# Side-chain swaps in a nanobody against Testis expressed 30

Target, Testis expressed 30 from Oncorhynchus mykiss (possibly one domain): MTIPFGEKHLVAVLSIPANASDVQTAVILTHGAGGDMNFKHLVSLAHALSSNGLLCLRFTCKCLNLVYRVKAYHAVWEYLKNLEKFTIRNIFLGGKQSKLFYNLN

Starting nanobody, the binder: QVQLVESGGGLVQAEGSLRLSCLVSGDTLIGSPIGWYRQAPGKQREFVARIFSYAPDEYADSVRGRFTISKDNSKKTLYLQMGSLQPEDTAVYYCRLRSFDDYWGQGTQVTVSS

The two are predicted to dock like this:
């Protein structure tokens, strides 16, 4: 899927839990330098999180500029908050180089 | 607590214009999605417009090109400029903020006479 971002788009994949009606928490996953959203570790993590009832979004951001990446995370966060099918209360950020998740709410 | 107060509604003739305002008070998350919805008599509430930080604003097809959403962060106010109004635009207009919870304003009545 794609998420509008300025005059461009972010490419993303959404992993939805089996019990979608109970979803209140989402996790945003992105890759490290030189990778993309389909890195095996990231895919495995997304499936593990969604199996535990978390809405998981992976997206690709090839640009290494920090300010650009922060804006991309914010755009993805806004996309998740605007999903009419879910009442997302908490959104966490995770990545390839970190086991730590940050609450962006 | 978060509160949303709409204003600027009223009676206007077809092809007329109105500007709605939504004053946001209380502690909100920076960048929380905010937009306009409307409910005509006997119908379900429908999406009208929403604003994004880094993407083009979104409009329902029925209002695209006639309505413009904007905000003034210094005044904590969301706006909806409505032009080329038609009788089918008659509704109660609500602002909605999606922060920790869904917050809705009380609504402001817009009536478009033919």
């Amino acid at each position: 899927m794609t998420i509008p971002f300025g005059e461009k788009h972010l490419v993303a994949v959404l992993s939805i839990p089996a019990n979608a009606s109970d979803v209140q928490t989402a996790v945003i996953l992105t890759h490290g330098a030189g990778g993309d959203m389909n890195f095996k570790h990231l895919v495995s993590l997304a499936h593990a999180l969604s199996s535990n009832g978390l809405l998981c979004l992976r997206f690709t951001c090839k640009c290494l500029n920090l300010v650009y990446r922060v804006k991309a995370y914010h755009a993805v966060w806004e996309y998740l908050k605007n999903l009419e099918k879910f009442t997302i209360r908490n959104i966490f950020l995770g990545g390839k180089q970190s086991k730590l998740f940050y609450n962006l709410n | 607590q978060v509160q949303l107060v709409e204003s600027g509604g009223g009676l206007v003739q077809a092809e007329g214009s109105l500007r709605l305002s939504c004053l946001v008070s209380g502690d909100t998350l920076i960048g929380s999605p905010i937009g306009w919805y409307r409910q005509a008599p006997g119908k379900q509430r429908e999406f009208v417009a929403r604003i994004f930080s880094y993407a083009p604003d979104e409009y329902a097809d029925s209002v695209r090109g006639r309505f413009t959403i904007s905000k003034d962060n210094s005044k904590k106010t969301l706006y909806l400029q409505m032009g080329s109004l038609q009788p089918e635009d008659t509704a109660v207009y609500y602002c909605r903020l999606r922060s920790f919870d869904d917050y809705w304003g009380q609504g402001t009545q817009v009536t478009v006479s033919s």

The target site centres on helical residues Lys71, His74, Trp77, Glu78, Lys81 and Asn82. Around them lie strand residues Pro4 to Gly6 and a loop including Leu83, Glu84, Phe86 and Arg89. Numbering is sequential along each chain, not an antibody scheme.

All structures and binding outcomes here are predictions, with no laboratory measurement behind them. Each mutant carries two binder swaps and is compared with the baseline, the best design so far.

## S53T and F100Q

Problem: What do S53T in CDR2 and F100Q in CDR3 do to the starting design?

Solution: Computed binding goes up, and this mutant becomes the baseline. Thr53 keeps the hydroxyl of serine and both its side-chain and backbone hydrogen bonds to target Glu78. Phe100 rests against target Asn105, whereas Gln100 only brushes target Lys81, Ile88, Arg89 and Asn105. Glutamine may suit these mostly polar surroundings, but either swap could be responsible.

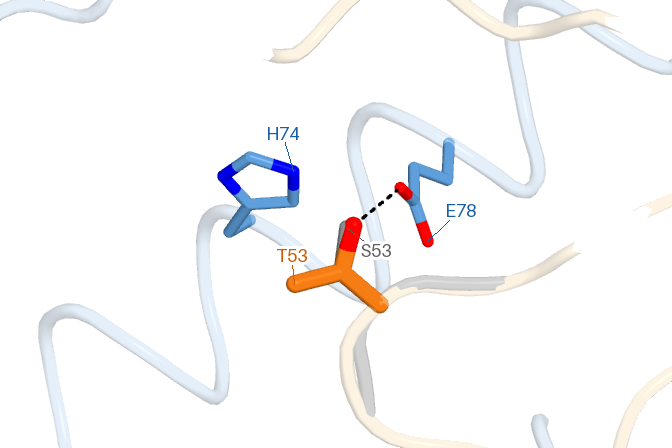
S53T beside target His74 and Glu78, with the old side chain gray, the new one orange and target residues blue. Here and below, any dashes link polar atoms that lie close in one sampled model; only those that persist from model to model count as bonds in the text.

## D27H and Q100R

Problem: How does the baseline respond to D27H in CDR1 with Q100R?

Solution: Computed binding is about level, so the baseline stays. Position 27 has no lasting contact either way, and Arg100, like glutamine, only grazes target Lys81 and Arg89. Binder Pro33 loses its packing on target Lys81, and binder Arg98 its bond to the target Phe86 backbone, at no evident net cost.

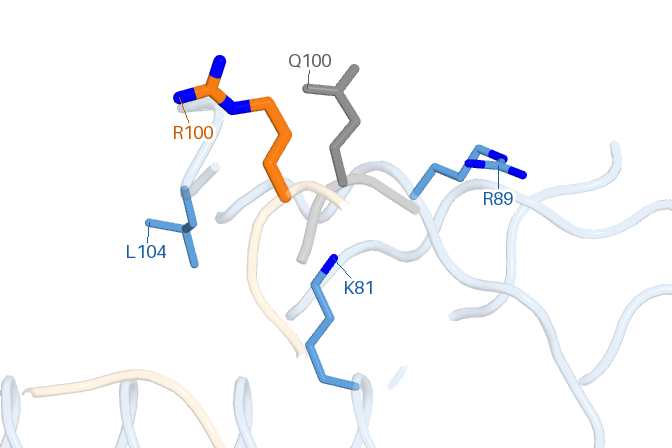
Q100R with target Lys81, Arg89 and Leu104.

## T28Y and Y54R

Problem: What follows from T28Y in CDR1 and Y54R in CDR2?

Solution: The pair is expected to hurt badly, and no reliable binding arrangement emerges. Thr28 has no regular partner, but Tyr54 lies against target Phe5, Lys71 and His74 while its backbone bonds to that of target Gly6. Arginine probably replaces this ring poorly and brings positive charge near the lysine.

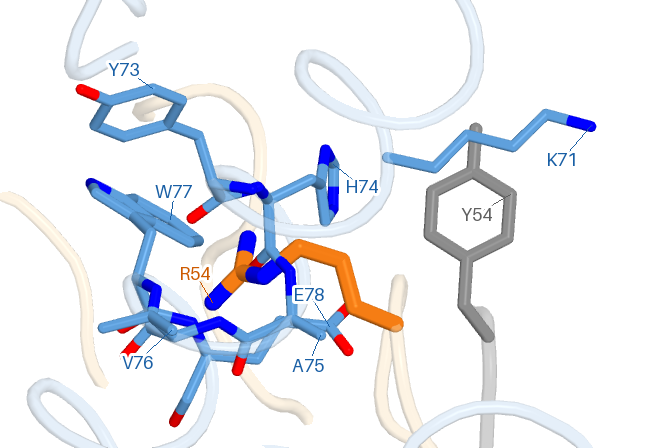
Y54R laid onto the earlier design's pose, near target Lys71, His74, Trp77 and Glu78.

## G31N and F52L

Problem: How do G31N in CDR1 and F52L in CDR2 fare?

Solution: Computed binding goes up sharply, and both swaps enter the baseline. Gly31 skims target His74, Trp77 and Glu78, while Asn31 has no stable contact. Phe52 presses on target Glu78, while Leu52 just reaches Glu78 and Asn82. Binder Tyr37 gains packing on target Glu84, and binder Arg50 loses its hydrogen bond to target Asn82. The smaller leucine may let the binder settle differently, though the contacts do not clearly explain so large a gain.

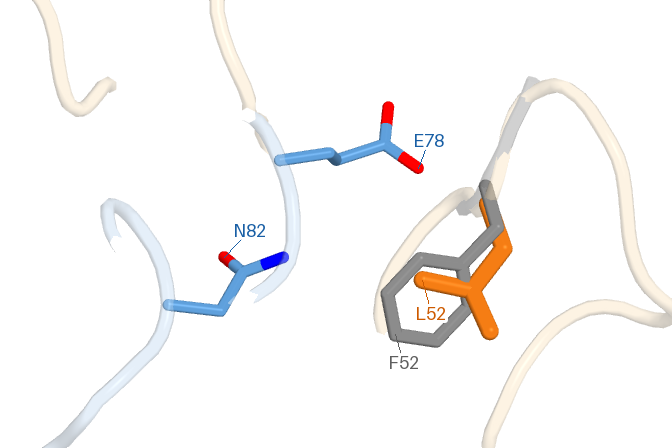
F52L beside target Glu78 and Asn82.

## A55M and S99Y

Problem: What happens with A55M in CDR2 and S99Y in CDR3?

Solution: Computed binding drops steeply, leaving no trustworthy model of the complex. In the baseline, Ala55 sits against target Pro4, and the Ser99 backbone bonds to target Lys81. Both residues are small and close to the target, so either bulky replacement could crowd the interface.

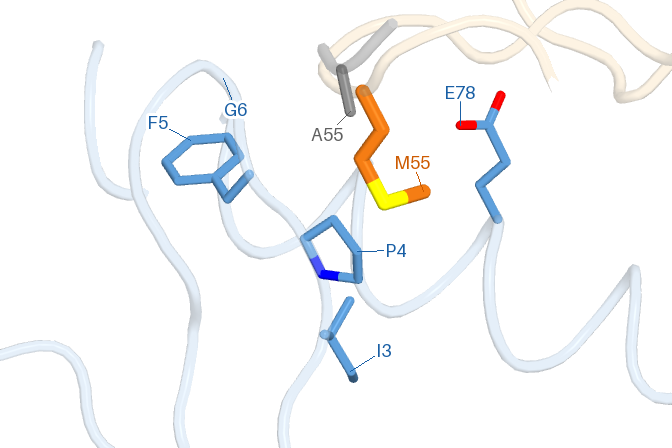
A55M among target Ile3, Pro4, Phe5, Gly6 and Glu78.

## L52Y and T53R

Problem: What comes of the neighbouring CDR2 swaps L52Y and T53R?

Solution: Together they are expected to hurt greatly, and the binder cannot be placed with confidence. Leu52 lightly touches target Glu78 and Asn82, and Thr53 hydrogen-bonds to Glu78. Arginine could pair with glutamate in principle, but it may be too long here, and tyrosine adds further bulk.

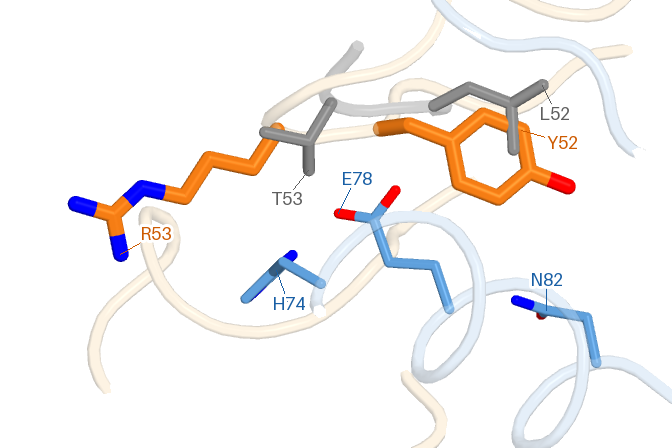
T53R and L52Y with target His74, Glu78 and Asn82.

## L52F and Q100F

Problem: What if L52F and Q100F restore both original phenylalanines?

Solution: Computed binding goes down a long way. Phe52 again leans on target Glu78, and Phe100 meets target Arg89, whereas the baseline's Gln100 now rests on Asn105. Binder Asn31 gains contact with target His74, and binder Arg50 and Arg98 with target Asn82, but binder Tyr37 loses its packing on target Glu84. Extra contacts need not mean a better fit, and at least one ring seems unfavorable.

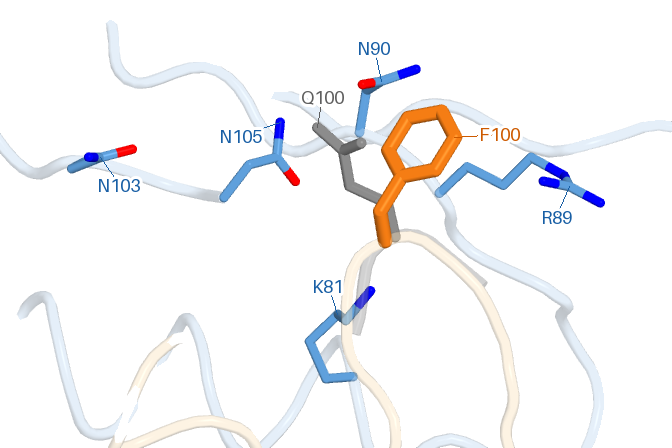
Q100F near target Lys81, Arg89, Asn90 and Asn105.

## R50H and R98Y

Problem: How do R50H in CDR2 and R98Y in CDR3 affect the baseline?

Solution: A large fall in computed binding follows, with no dependable pose. Arg50 lies on target Asn82 and forms a salt bridge with Glu84. Arg98 rests on target Lys81 and bonds to the backbone of Lys81, Leu83 and Phe86. Histidine is shorter and mostly neutral, and tyrosine lacks arginine's several hydrogen-bond donors, so both sets of interactions are probably compromised.

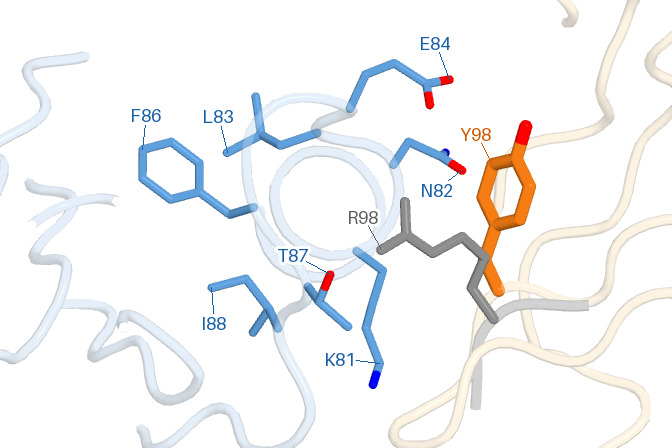
R98Y laid onto the earlier design's pose, beside target Lys81, Leu83 and Phe86.

## L52Q and P56A

Problem: What is the effect of L52Q and P56A, both in CDR2?

Solution: They are expected to hurt. Gln52 grazes target Pro4 and Glu78, where leucine grazes Glu78 and Asn82. Ala56 loses proline's faint contact with target Gly6. These small shifts explain little, though removing proline might loosen the loop.

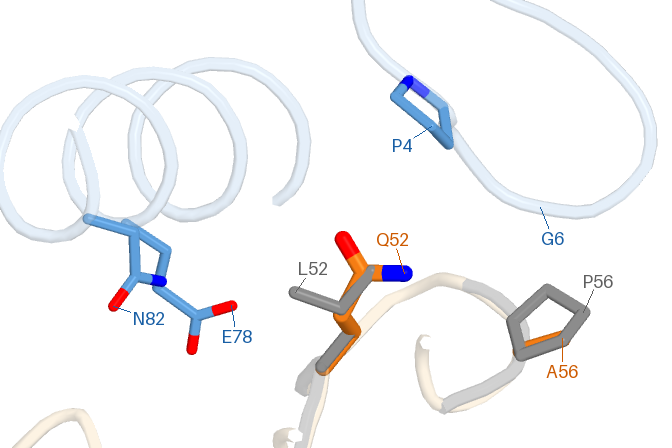
L52Q and P56A with target Pro4, Gly6, Glu78 and Asn82.

## A55W and D101Y

Problem: Where do A55W and the CDR3 swap D101Y lead?

Solution: Computed binding goes down heavily, and no convincing complex forms. Tryptophan may overfill the space Ala55 occupies beside target Pro4. Neutral tyrosine also cannot reproduce the salt bridge from Asp101 to target Arg89.

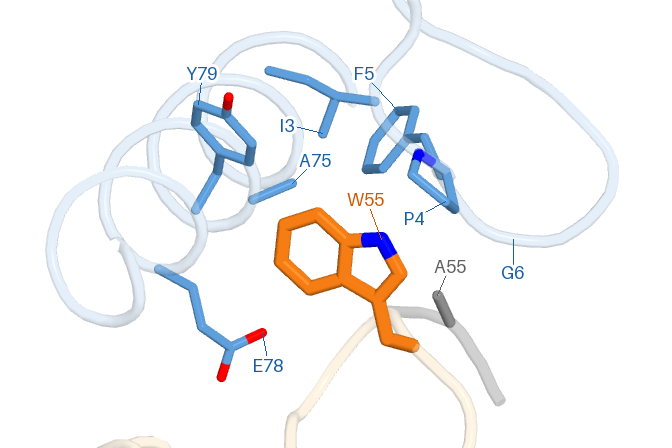
A55W near target Pro4, Phe5, Gly6, Glu78 and Tyr79.

## P33L and R98L

Problem: What do two leucines, P33L in CDR1 and R98L, bring?

Solution: These swaps are expected to hurt considerably. Leu33 keeps proline's contacts with target Trp77 and Lys81 and adds Glu78. Leu98 still rests on target Lys81, but its hydrocarbon side chain cannot make arginine's bonds to the target backbone. Binder Arg96 also loses its salt bridge to target Glu84. The polar losses plausibly outweigh the added packing.

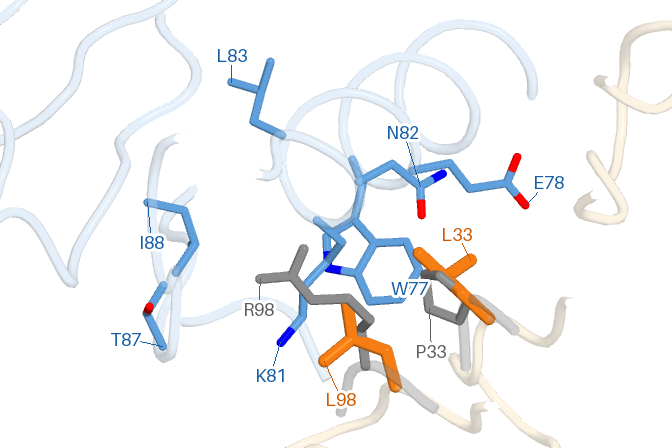
P33L and R98L with target Trp77, Glu78, Lys81 and Leu83.

## T53H and R98Y

Problem: How does R98Y behave alongside T53H?

Solution: Computed binding is far lower, and the binder's position is uncertain. Histidine removes the Thr53 hydroxyl that bonds to target Glu78, while tyrosine removes the Arg98 group that bonds to the target backbone. Either change could be enough.

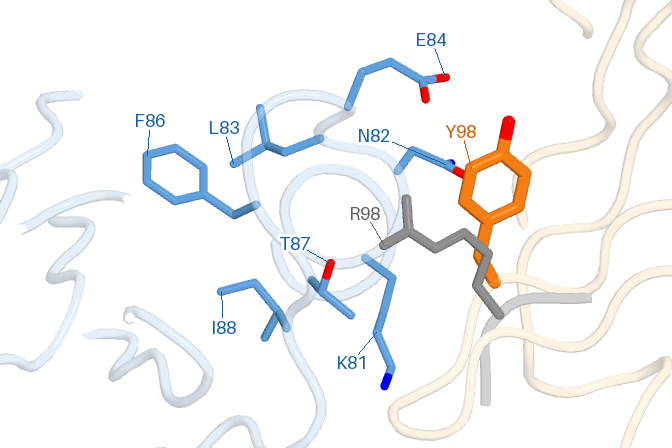
R98Y laid onto the earlier design's pose, near target Lys81, Glu84 and Phe86.

## T53S and Y54G

Problem: What results from shrinking two CDR2 residues with T53S and Y54G?

Solution: Computed binding goes down sharply. Ser53 retains both bonds to target Glu78, and Gly54 retains the backbone bond to target Gly6. What disappears is the tyrosine's packing on target Phe5, Lys71 and His74. That makes the missing ring the likelier cause, although glycine's flexibility or the serine may contribute.

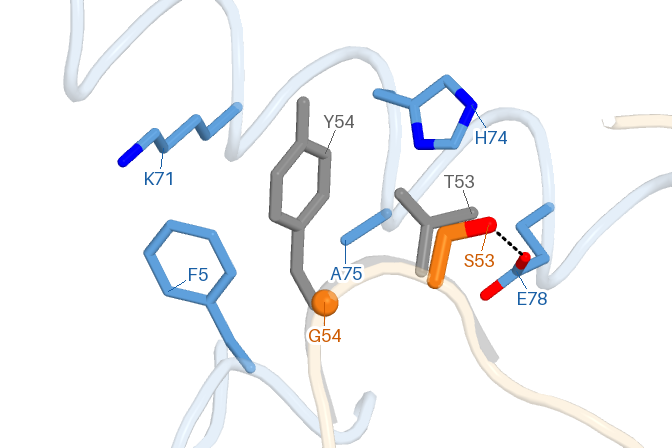
Y54G and T53S with target Phe5, Lys71, His74 and Glu78.

## L29G and D57N

Problem: What do L29G in CDR1 and D57N in CDR2 change?

Solution: The pair is expected to help, and it joins the baseline. Neither position holds a persistent target contact before or after, yet binder Thr53 gains a hydrogen bond to target His74. The effect is presumably indirect, perhaps through loop shape or one less negative charge.

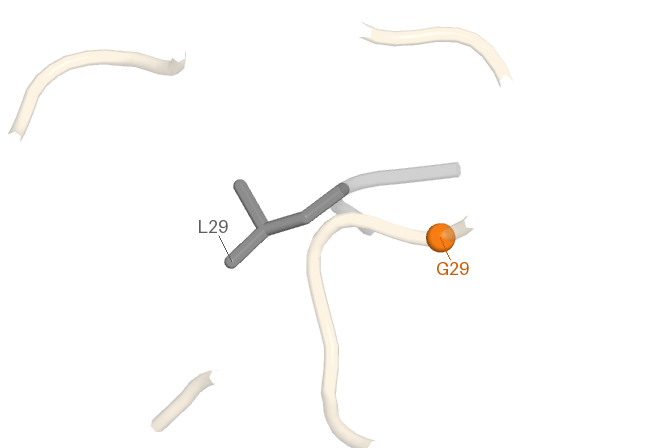
L29G, with no target residue close enough to be drawn.

## R50Q and R98E

Problem: How does the new baseline take R50Q and R98E?

Solution: Computed binding falls drastically, and no credible pose is found. Glutamine lacks the charge for Arg50's salt bridge to target Glu84. Glutamate cannot donate Arg98's hydrogen bonds to the backbone of target Lys81 and Phe86, and may be repelled by the carbonyl oxygens there.

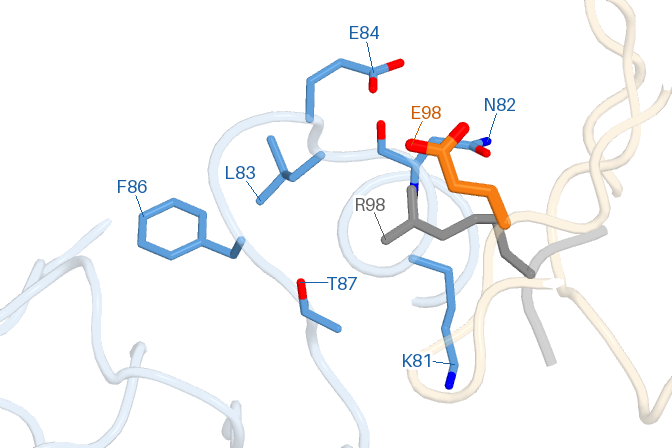
R98E laid onto the earlier design's pose, beside target Lys81, Glu84 and Phe86.

## R96S and S99T

Problem: What about R96S and S99T, both in CDR3?

Solution: They are expected to hurt severely. Ser96 loses arginine's salt bridge to target Glu84. Thr99 only brushes target Lys81 and Ile88, without serine's backbone bond to Lys81. Binder Thr53 also lets go of target His74, and binder Arg98 of target Phe86, suggesting a disturbance across the interface.

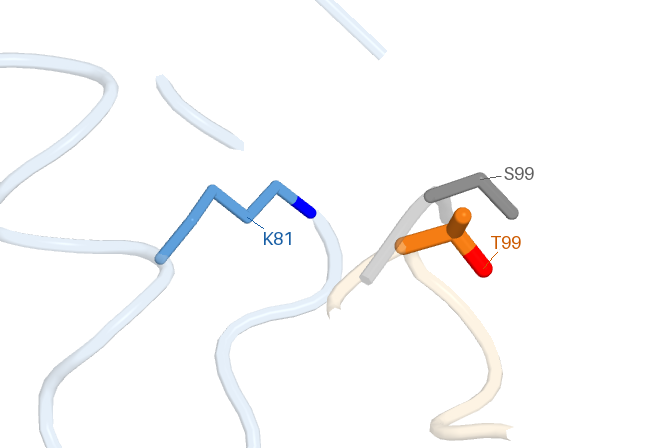
S99T beside target Lys81.

## What this target wants from a binder

The best design carries L29G, G31N, F52L, S53T, D57N and F100Q. Its computed binding is far above that of the start, and its interface is confidently modelled.

Final nanobody: QVQLVESGGGLVQAEGSLRLSCLVSGDTGINSPIGWYRQAPGKQREFVARILTYAPNEYADSVRGRFTISKDNSKKTLYLQMGSLQPEDTAVYYCRLRSQDDYWGQGTQVTVSS

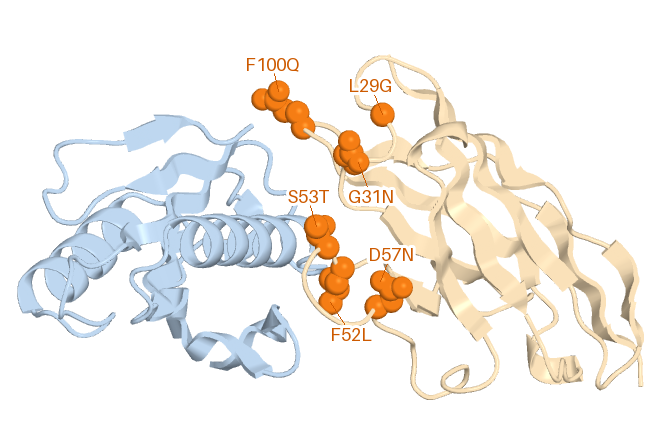
The final complex, with the target pale blue, the binder pale orange and side chains that differ from the start as orange spheres.

Because the swaps come in pairs, each position's role is an inference. The predictions favor binder arginines at 50 and 96 to pair with target Glu84, which binder Tyr37 also contacts. They favor arginine at 98 for bonding to the target backbone at Lys81 and Phe86, and Asp101 opposite target Arg89.

In CDR2, they favor a small hydroxyl side chain at 53 for target Glu78 and His74, and an aromatic ring at 54 against target Phe5, Lys71 and His74. Compact residues suit the close approaches: binder Ala55 by target Pro4 and Phe5, binder Pro33 on target Trp77 and Lys81, and binder Ser99 by target Lys81. Leucine at 52 and glutamine at 100 fare better together than two phenylalanines.

The changes to avoid, on these predictions, are removing the three arginines or the Tyr54 ring and adding bulk at 53, 55 or 99. Every mutant that does so has much lower computed binding.